A methionine on a helix of the target, an MGMT family protein, offers a greasy side chain amid a surface rich in lysine and glutamate. The starting antibody Fv covers it with its heavy chain, while the light chain reaches the adjoining loop and the target's N-terminal end.

Target: MSDFAGRVYDLLLKVPEGKVTTYKVLAEMLGTKAYRAVGQVLKRNPDAPKVPCHRVVNSDGRLGGFMGERDGEAIEKKINLLRKEGVVVKDGQVMRFEKLLWKGEEKE

Starting design: VH: QVQLQQSGPELEKPGASVKISCKASGYTFTNSTMNWVKQSHGKSLEWIGLIYVGNGFTSYNQKFRGKATLTVDKSSSTAYMDLLSLTSEDSAVYFCARHEIGSFLKEYWGSGTPVTVSS VL: DIELTQSPAIMSASPGEKVTMTCSASSSVIIVHWYQQKSGTSPKRWIYDTSNLDSGVPGRFSGSGSGNSYSLTISSVEAEDDATYYCQQVLNQPITFGSGTKVEIK

This is the structural model for those sequences.
């Protein structure tokens, strides 16, 4: 496991239940614009959902993939995990995205 | 725009402590990191650690744990670094550097605070 | 810690010459950043994510590399390029900087 992957997972563990974050926020908190590299690390997450990669969405609030897949079964699993945390997804879009977006601030 | 003003030069004796400040001026943003970097005379740069301004969470280079402590005062937009138990090996210039989350190209550096530890 | 070894440590060049410097990592990194530091000043980020020029950086600069090996090239040096250049990796803890390459323009 690369140190980069470990840093991504450690940062992701700080994203509160009921919040979402983005590939952009994670990458930029790590000092890079390598959003695709963050995506590859999330694809290989060995401990989902304990390491909550389901809380990572695109910068516009659309879901994107889950565990390297974009098929209906994988997406439905991501939606269900988010729904259990009080995050509503409609037509592939996180509802109230701007309010639920975590950018490294403290939980309120 | 954002400017980082660091406190002035320090001359200290071994065993003393020093507190270096880095004041941000301009529009206040909480979504940023403040990094601290050491540069010994004529040598490369060493990353000391960072603090997330919004929540005070810190990450340290293990080499500097117990030596450096990073804090932030949001009301004055000032970041601080305390250096403890100074030795001659702590003589260096110390920089603060601010990185904006969401505006990656906005990176700001302070001018540096020289610290000299005499015998 | 990931050690970044830069070569050469010091080089001289005349205006108009092509300059290439390298940054060798002790284990694979995904990207490096490059910083320029002029004497008596703070470092300034010059190239980010291996190959992207930061704001205001002249087009004569370029960066490349992958894995363990990265380079910065100045296609035709100018007097203002007299500085020390540092590579940096940020994706592995702790963040580390290279040993530096000092470029002296005659």
């Amino acid at each position: 496991m690369s140190d980069f992957a470990g840093r991504v997972y450690d940062l992701l563990l700080k994203v509160p239940e009921g919040k979402v974050t983005t590939y952009k926020v994670l990458a930029e908190m790590l000092g890079t614009k390598a959003y695709r590299a963050v995506g590859q690390v999330l694809k290989r997450n060995p401990d989902a959902p304990k390491v909550p990669c389901h809380r990572v969405v695109n910068s516009d609030g659309r879901l994107g993939g889950f565990m390297g897949e974009r098929d209906g079964e994988a997406i439905e699993k991501k939606i269900n995990l988010l729904r259990k945390e009080g995050v509503v997804v409609k037509d592939g879009q996180v509802m109230r995205f701007e309010k639920l977006l975590w950018k490294g601030e403290e939980k309120e | 725009q954002v400017q980082l003003q660091q406190s002035g030069p320090e001359l200290e004796k071994p065993g003393a402590s020093v507190k270096i400040s880095c004041k941000a001026s301009g529009y206040t943003f909480t979504n940023s990191t403040m990094n601290w970097v050491k540069q010994s005379h004529g040598k490369s740069l060493e990353w000391i650690g960072l603090i997330y301004v919004g929540n005070g969470f810190t990450s340290y280079n293990q080499k500097f744990r117990g030596k450096a402590t990073l804090t932030v005062d949001k009301s004055s937009s000032t970041a601080y670094m305390d250096l403890l138990s100074l030795t001659s090996e702590d003589s260096a210039v110390y920089f603060c550097a601010r990185h904006e989350i969401g505006s990656f190209l906005k990176e700001y550096w302070g001018s540096g605070t020289p610290v000299t530890v005499s015998s | 810690d990931i050690e970044l070894t830069q070569s050469p440590a010091i080089m001289s060049a005349s205006p108009g010459e092509k300059v290439t410097m390298t940054c060798s990592a002790s284990s694979s990194v995904i990207i490096v950043h490059w910083y320029q530091q002029k004497s008596g000043t703070s470092p300034k980020r010059w190239i980010y994510d291996t190959s992207n020029l930061d704001s205001g950086v002249p087009g004569r600069f370029s960066g490349s590399g992958s894995g363990n090996s990265y380079s910065l090239t100045i296609s035709s040096v100018e007097a203002e390029d007299d500085a020390t250049y540092y590579c940096q990796q940020v994706l592995n803890q702790p963040i580390t900087f290279g040993s530096g390459t000092k470029v002296e323009i005659k």

Every structure and outcome here is computed, and none is measured in a lab. Binder residues carry H: or L: for the heavy or light chain, each numbered sequentially, and target residues have no prefix. Each trial builds on the running best and is compared with it.

## Trial 1

H:Asn31 in CDR-H1 grazes Lys103 and Glu105, and L:Gln93 in CDR-L3 grazes Asp3 and Arg7. Would H:N31Y/L:Q93E leave predicted binding unaffected?

No, it rises sharply, and this becomes the running best. H:Tyr31 rests against Lys103 and Glu105, while L:Glu93 forms a salt bridge with Arg7 and a backbone hydrogen bond with Ser2. Elsewhere, H:Tyr52 reaches Leu11 and H:Ile101 reaches Val25, though L:Asn92 eases off Asp3. Both the broad ring and the paired charges plausibly help, but this trial cannot separate them.

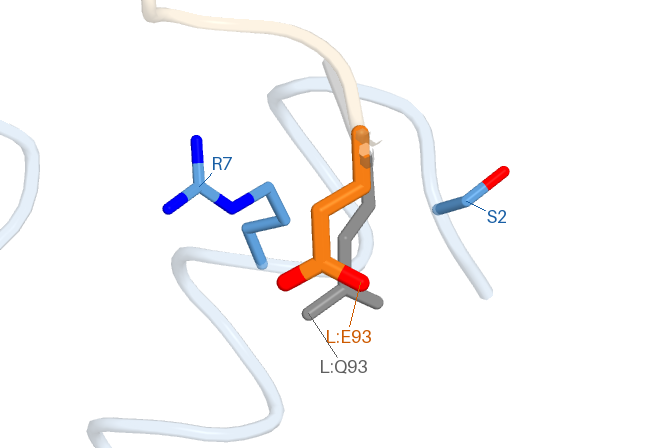
L:Q93E beside Ser2 and Arg7, with the old side chain gray, the new one orange and target residues blue. Only one of the repeated predictions is pictured each time, with dashes for its possible hydrogen bonds; the text goes by what most predictions agree on, which may be fewer bonds.

## Trial 2

H:Thr33 and L:Ile31, each in its chain's first CDR, brush Met29 and Thr32 respectively, and L:Glu93 pairs with Arg7. Would skipping H:T33L/L:I31Y/L:E93M mean missing a better predicted binder?

No, predicted binding declines steeply, and no reliable complex emerges. Methionine cannot form the salt bridge, though the two bulkier replacements may also contribute.

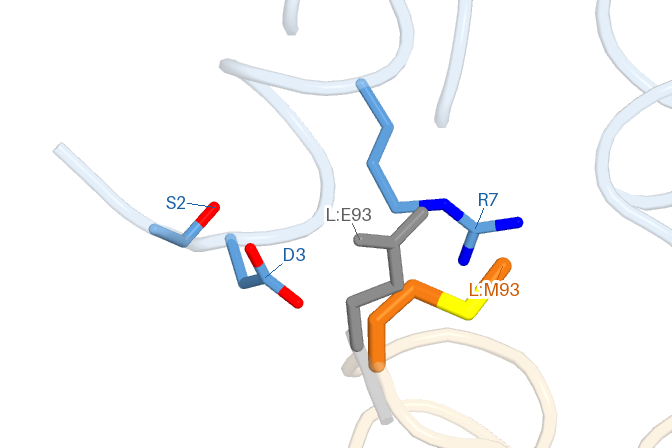
L:E93M beside Ser2, Asp3 and Arg7.

## Trial 3

In CDR-H2, H:Tyr52 lies against Leu11 and Met29 and hydrogen-bonds to the Met29 backbone, while H:Phe57 leans on Lys14. H:Phe104 in CDR-H3 covers Glu28, Gly31, Thr32 and Lys33. Which way does predicted binding move with H:Y52H/H:F57W/H:F104L?

Far downward, leaving the binder's placement uncertain. Reshaping three aromatic side chains at once may spoil the fit, but none can be singled out.

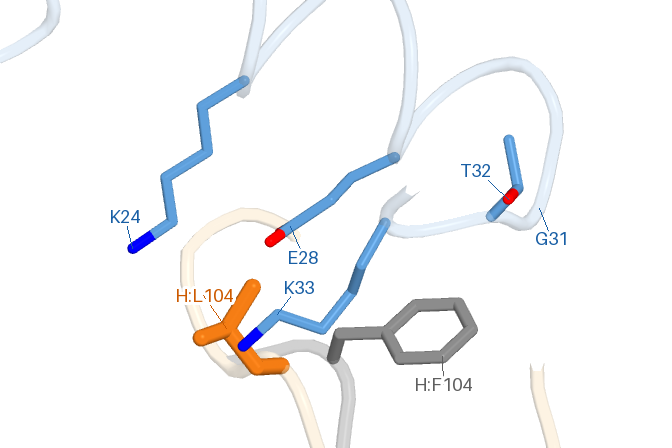
H:F104L overlaid on the earlier pose, near Glu28, Gly31, Thr32 and Lys33.

## Trial 4

H:Gly54 in CDR-H2 shares a backbone hydrogen bond with Glu106. Is H:G54K an improvement in predicted binding?

No, it is a large regression, with no dependable structure to inspect. Lysine might seem suited to the nearby glutamates, but this loop probably needs glycine's small size or backbone freedom.

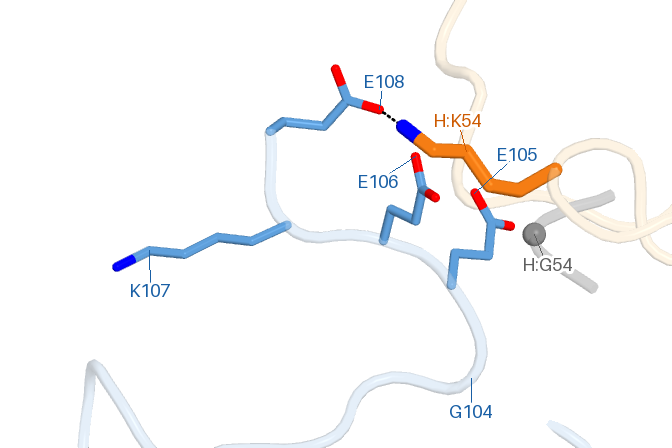
H:G54K beside the target stretch from Gly104 to Glu108.

## Trial 5

H:Gly54 bonds to Glu106, H:Phe104 covers Glu28 and the Gly31 to Lys33 loop, and L:Ile31 skims Thr32. Is predicted binding worse or better with H:G54D/H:F104L/L:I31Y?

Much worse, and the contacts are unresolved. Both charges have now fared poorly at H:54, which fits a need for glycine, although the accompanying replacements cloud this case.

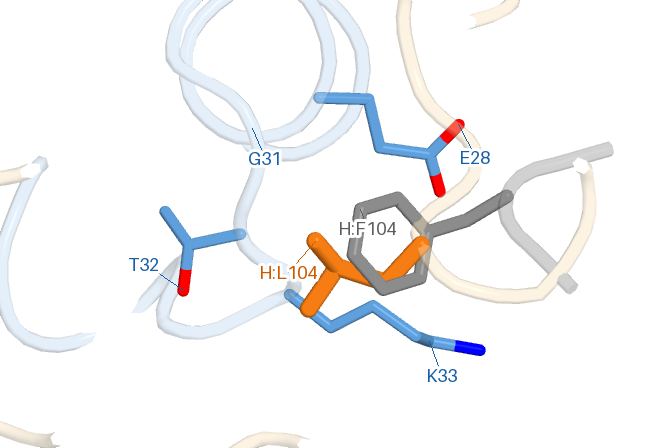
H:F104L superimposed on the earlier pose, with Glu28, Gly31, Thr32 and Lys33.

## Trial 6

The backbone of H:Gly102 in CDR-H3 hydrogen-bonds to Glu28, and L:Asn92 in CDR-L3 lightly meets Ser2, Asp3, Phe4 and Arg7. Is modelled binding stronger or weaker with H:G102T/L:N92D?

Far weaker, with no settled pose. Branched threonine may distort the loop, or the new aspartate may be repelled by Asp3.

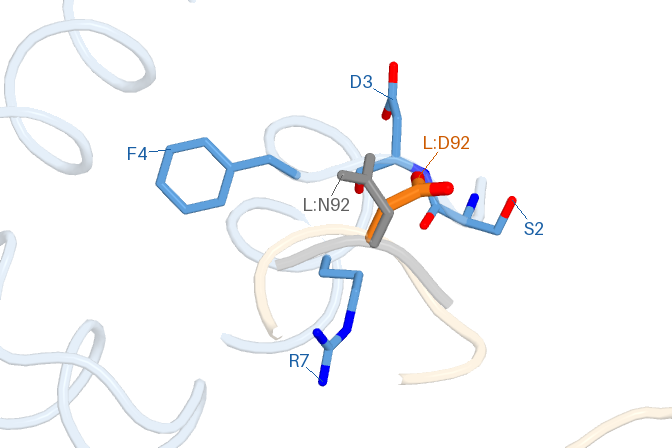
L:N92D overlaid on the earlier pose, near Ser2, Asp3, Phe4 and Arg7.

## Trial 7

H:Ile101 in CDR-H3 nestles against Val25 and Met29, and H:Phe104 spans Glu28 and the following loop. Would predicted binding stay the same with H:I101R/H:F104H?

No, it drops heavily, and the Fv cannot be placed with confidence. One likely cost is putting arginine's charge on a hydrophobic patch, though the histidine may matter too.

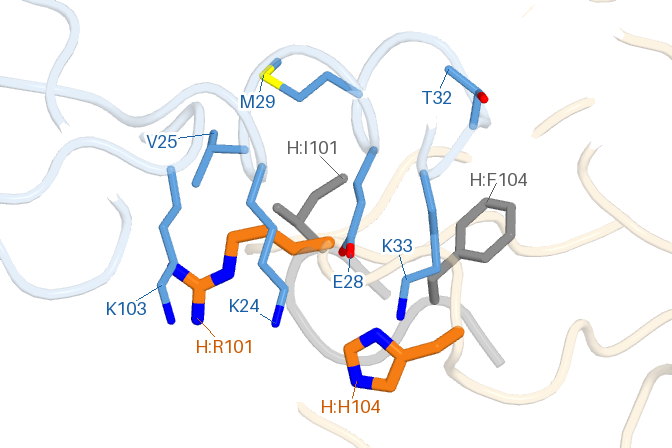
H:I101R/H:F104H overlaid on the earlier pose, near Val25, Glu28, Met29 and Lys33.

## Trial 8

H:Tyr31 contacts Lys103 and Glu105, H:Tyr52 contacts Leu11 and Met29, and H:Gly102 bonds to Glu28. Would passing over H:Y31I/H:Y52L/H:G102S forfeit a predicted gain?

No, this variant fares far worse and yields no trustworthy contacts. Losing two rings while restricting a flexible backbone offers several possible causes.

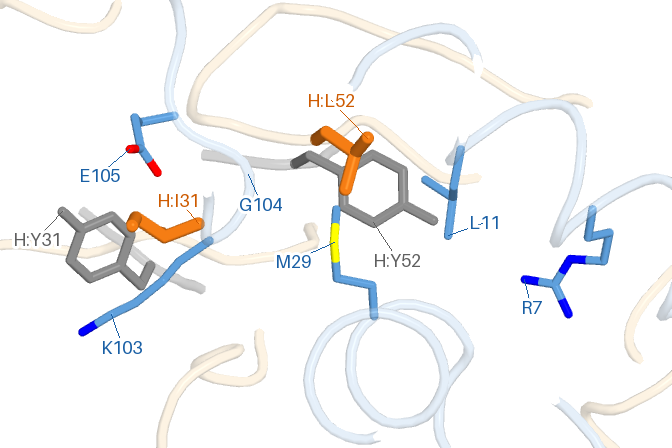
H:Y31I/H:Y52L beside Leu11, Met29, Lys103 and Glu105.

## Trial 9

H:Ile101 sits on Val25 and Met29, and L:Ile30 in CDR-L1 sits on Phe4 and Ala37. In which direction does H:I101M/L:I30D move computed binding?

Steeply downward, without a convincing complex. Aspartate is costly to strip of water beside nonpolar residues, and flexible methionine may fit less snugly than isoleucine.

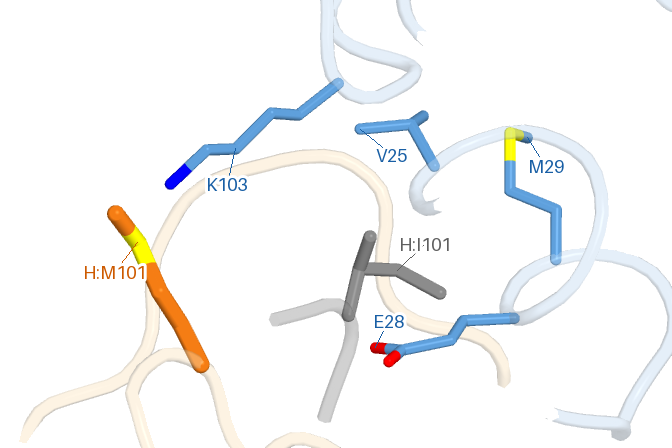
H:I101M superimposed on the earlier pose, with Val25, Glu28, Met29 and Lys103.

## Trial 10

H:Tyr31 meets Lys103 and Glu105, L:Ile30 meets Phe4 and Ala37, and the framework residue L:Tyr48 meets Lys33. Does H:Y31W/L:I30L/L:Y48F improve predicted binding?

No, it is a major setback. L:Phe48 still touches Lys33, but H:Trp31 keeps only Lys103 and L:Leu30 only Phe4. The lost packing suggests that shape matters even among chemically similar residues.

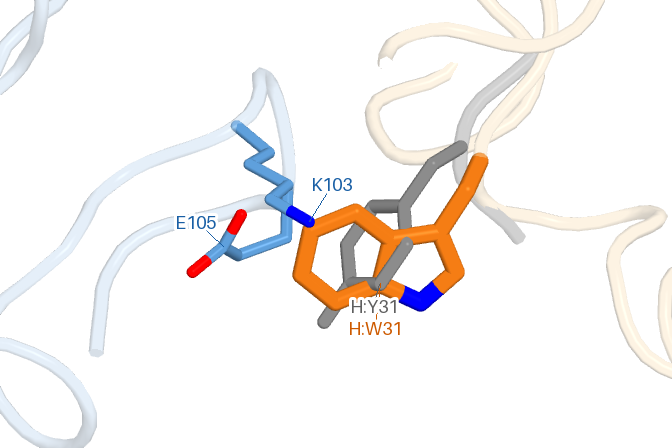
H:Y31W beside Lys103 and Glu105.

## Trial 11

H:Asn55 in CDR-H2 hydrogen-bonds to the Gly104 backbone and touches Glu106. H:Tyr31 lies along Lys103 and Glu105, and H:Ile101 along Val25 and Met29. Is expected binding worse or better with H:Y31K/H:N55H/H:I101V?

Far worse, with the pose in doubt. Repulsion from Lys103, disturbed hydrogen bonding and valine's shorter reach are all possible reasons.

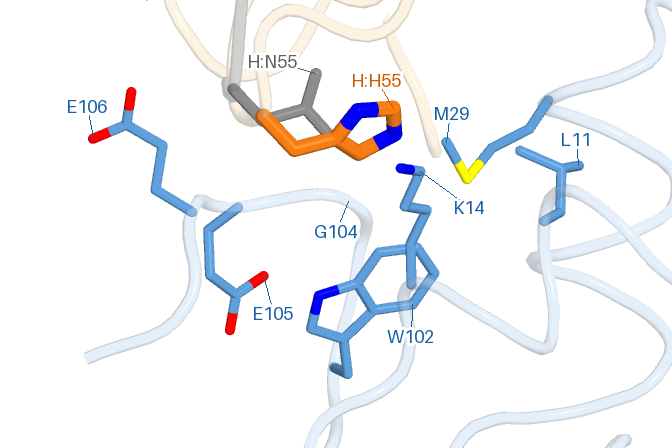
H:N55H with Lys14, Trp102, Gly104 and Glu106.

## Trial 12

H:Gly102 bonds to Glu28 through its backbone, and L:Asn92 skirts the target's N-terminal residues. Which word fits predicted binding with H:G102R/L:N92I, stronger or weaker?

Weaker, by a wide margin, and no clear binding mode appears. Arginine could in principle pair with Glu28, yet every variant lacking this glycine fares badly. The loop may have no room for a side chain, though H:102 is never changed alone.

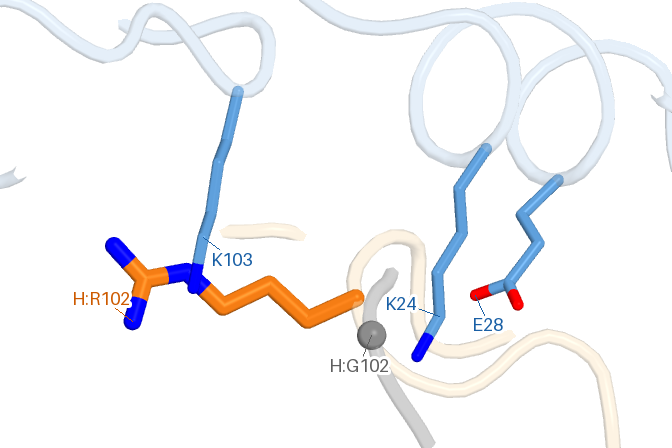
H:G102R overlaid on the earlier pose, near Lys24, Glu28 and Lys103.

## Trial 13

H:Tyr52 engages Leu11 and Met29, and H:Phe57 touches Lys14. L:Leu91 in CDR-L3 lies against Phe4 and Thr32, with its backbone bonded to Arg7. Is predicted binding indifferent to H:Y52M/H:F57Y/L:L91F?

No, it falls sharply, and the pose shifts. H:Tyr57 keeps Lys14, and L:Phe91 keeps its packing but bonds to Phe4 in place of Arg7. H:Met52 still touches Met29 but loses Leu11 and the hydrogen bond, which may account for part of the fall.

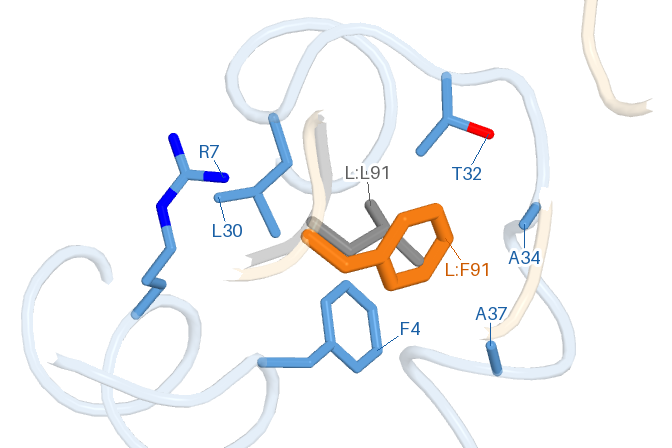
L:L91F among Phe4, Arg7, Leu30 and Thr32.

## Trial 14

H:Tyr31 rests on Lys103 and Glu105. Would setting H:Y31L aside mean overlooking a better predicted binder?

No, predicted binding declines greatly. H:Leu31 holds Lys103 but loses Glu105, and hydrogen bonds from H:His99 to Glu28 and from L:Leu91 to Arg7 disappear. This lone replacement shows that the tyrosine matters, probably because it spans both target side chains, as neither leucine nor tryptophan does.

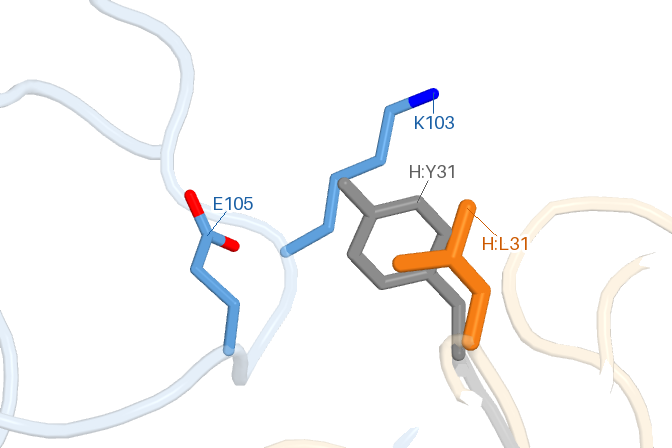
H:Y31L beside Lys103 and Glu105.

## Trial 15

H:Leu50 in CDR-H2 just reaches Arg7, H:Glu100 in CDR-H3 just reaches Glu28, and L:Ile30 presses on Phe4 and Ala37. Where does modelled binding go with H:L50R/H:E100T/L:I30V?

A long way down. The structure is too uncertain to explain why, although a new arginine near Arg7 could be repelled.

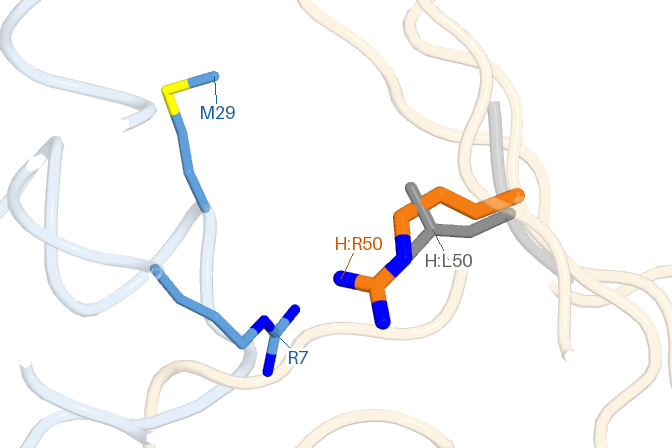
H:L50R superimposed on the earlier pose, with Arg7 and Met29.

## Trial 16

H:Phe104 lies across Glu28, Gly31, Thr32 and Lys33. Does H:F104D represent an improvement in predicted binding?

Yes, a large one, and it becomes the running best. H:Asp104 forms salt bridges with Lys24 and Lys33, despite the like charge of Glu28 close by. H:Leu105 now settles on Glu28 and Gly31, and the H:Ser103 backbone bonds to Glu28. The acid seems to satisfy the lysines while its neighbour takes over the packing. Leucine and histidine, tried here in combinations, offer no negative charge.

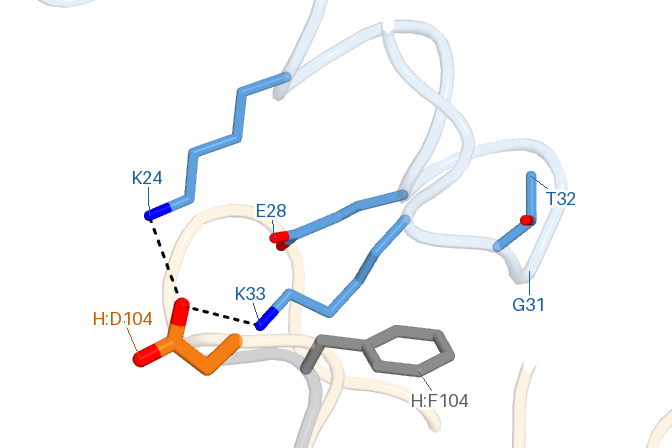
H:F104D among Lys24, Glu28, Gly31, Thr32 and Lys33.

## Trial 17

H:Thr33 brushes Met29, H:Asn55 hydrogen-bonds to Gly104, and H:Phe57 leans on Lys14. Is predicted binding worse or better with H:T33V/H:N55Y/H:F57G?

Better, and all three replacements are kept. Nonpolar H:Val33 fits against Met29. H:Tyr55 retains the backbone bond to Gly104 and lies against Lys14, Gly104 and Glu106, while H:Gly57 makes no lasting contact. Removing one ring may make room for the other, but the individual contributions are unknown.

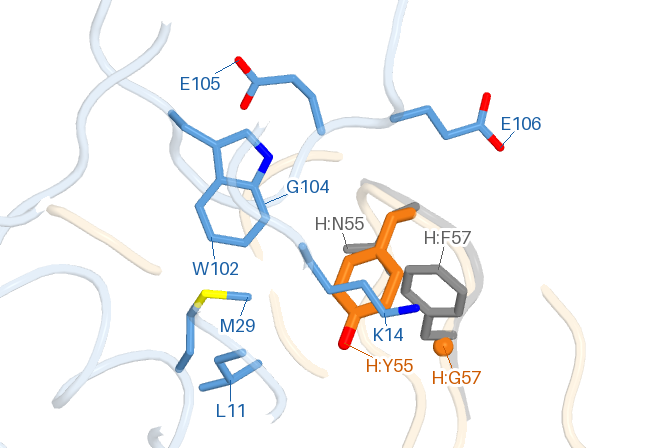
H:N55Y/H:F57G with Leu11, Lys14, Gly104 and Glu106.

## What the predictions favor

The overall best design comes from trial 17. It carries H:N31Y/H:T33V/H:N55Y/H:F57G/H:F104D/L:Q93E and is predicted to bind far better than the start.

Final design: VH: QVQLQQSGPELEKPGASVKISCKASGYTFTYSVMNWVKQSHGKSLEWIGLIYVGYGGTSYNQKFRGKATLTVDKSSSTAYMDLLSLTSEDSAVYFCARHEIGSDLKEYWGSGTPVTVSS VL: DIELTQSPAIMSASPGEKVTMTCSASSSVIIVHWYQQKSGTSPKRWIYDTSNLDSGVPGRFSGSGSGNSYSLTISSVEAEDDATYYCQQVLNEPITFGSGTKVEIK

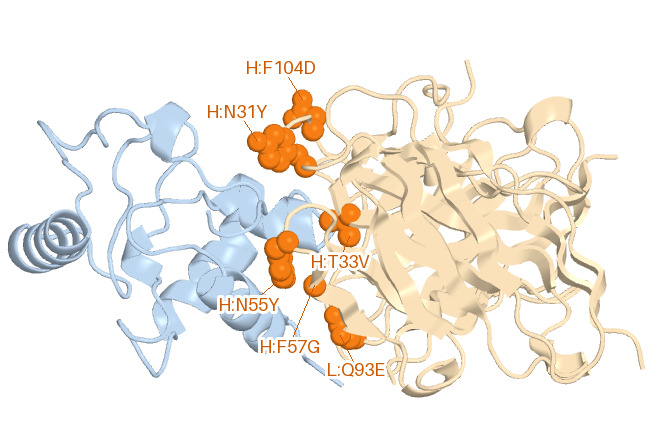
The final complex, with the target pale blue, the binder pale orange and side chains that differ from the start as orange spheres.

The predictions favor a hydrophobic core around Met29, formed by H:Val33, H:Tyr52 and H:Ile101, and nonpolar cover for Phe4 from L:Ile30 and L:Leu91. They favor acids facing the target's basic residues, with L:Glu93 at Arg7 and H:Asp104 at Lys33, the salt bridge it retains in the final design. Tyrosines at H:31 and H:55 suit the stretch from Lys103 to Glu106, while H:His99, L:His33 and L:Asp49 supply hydrogen bonds between Glu28 and Lys33.

Single replacements give the firmest support, favoring tyrosine over leucine at H:31, glycine over lysine at H:54 and aspartate over phenylalanine at H:104. More tentatively, the combined replacements argue against adding a side chain at H:102, removing the tyrosine at H:52 or the acid at L:93, and placing charges at the hydrophobic positions H:101 and L:30.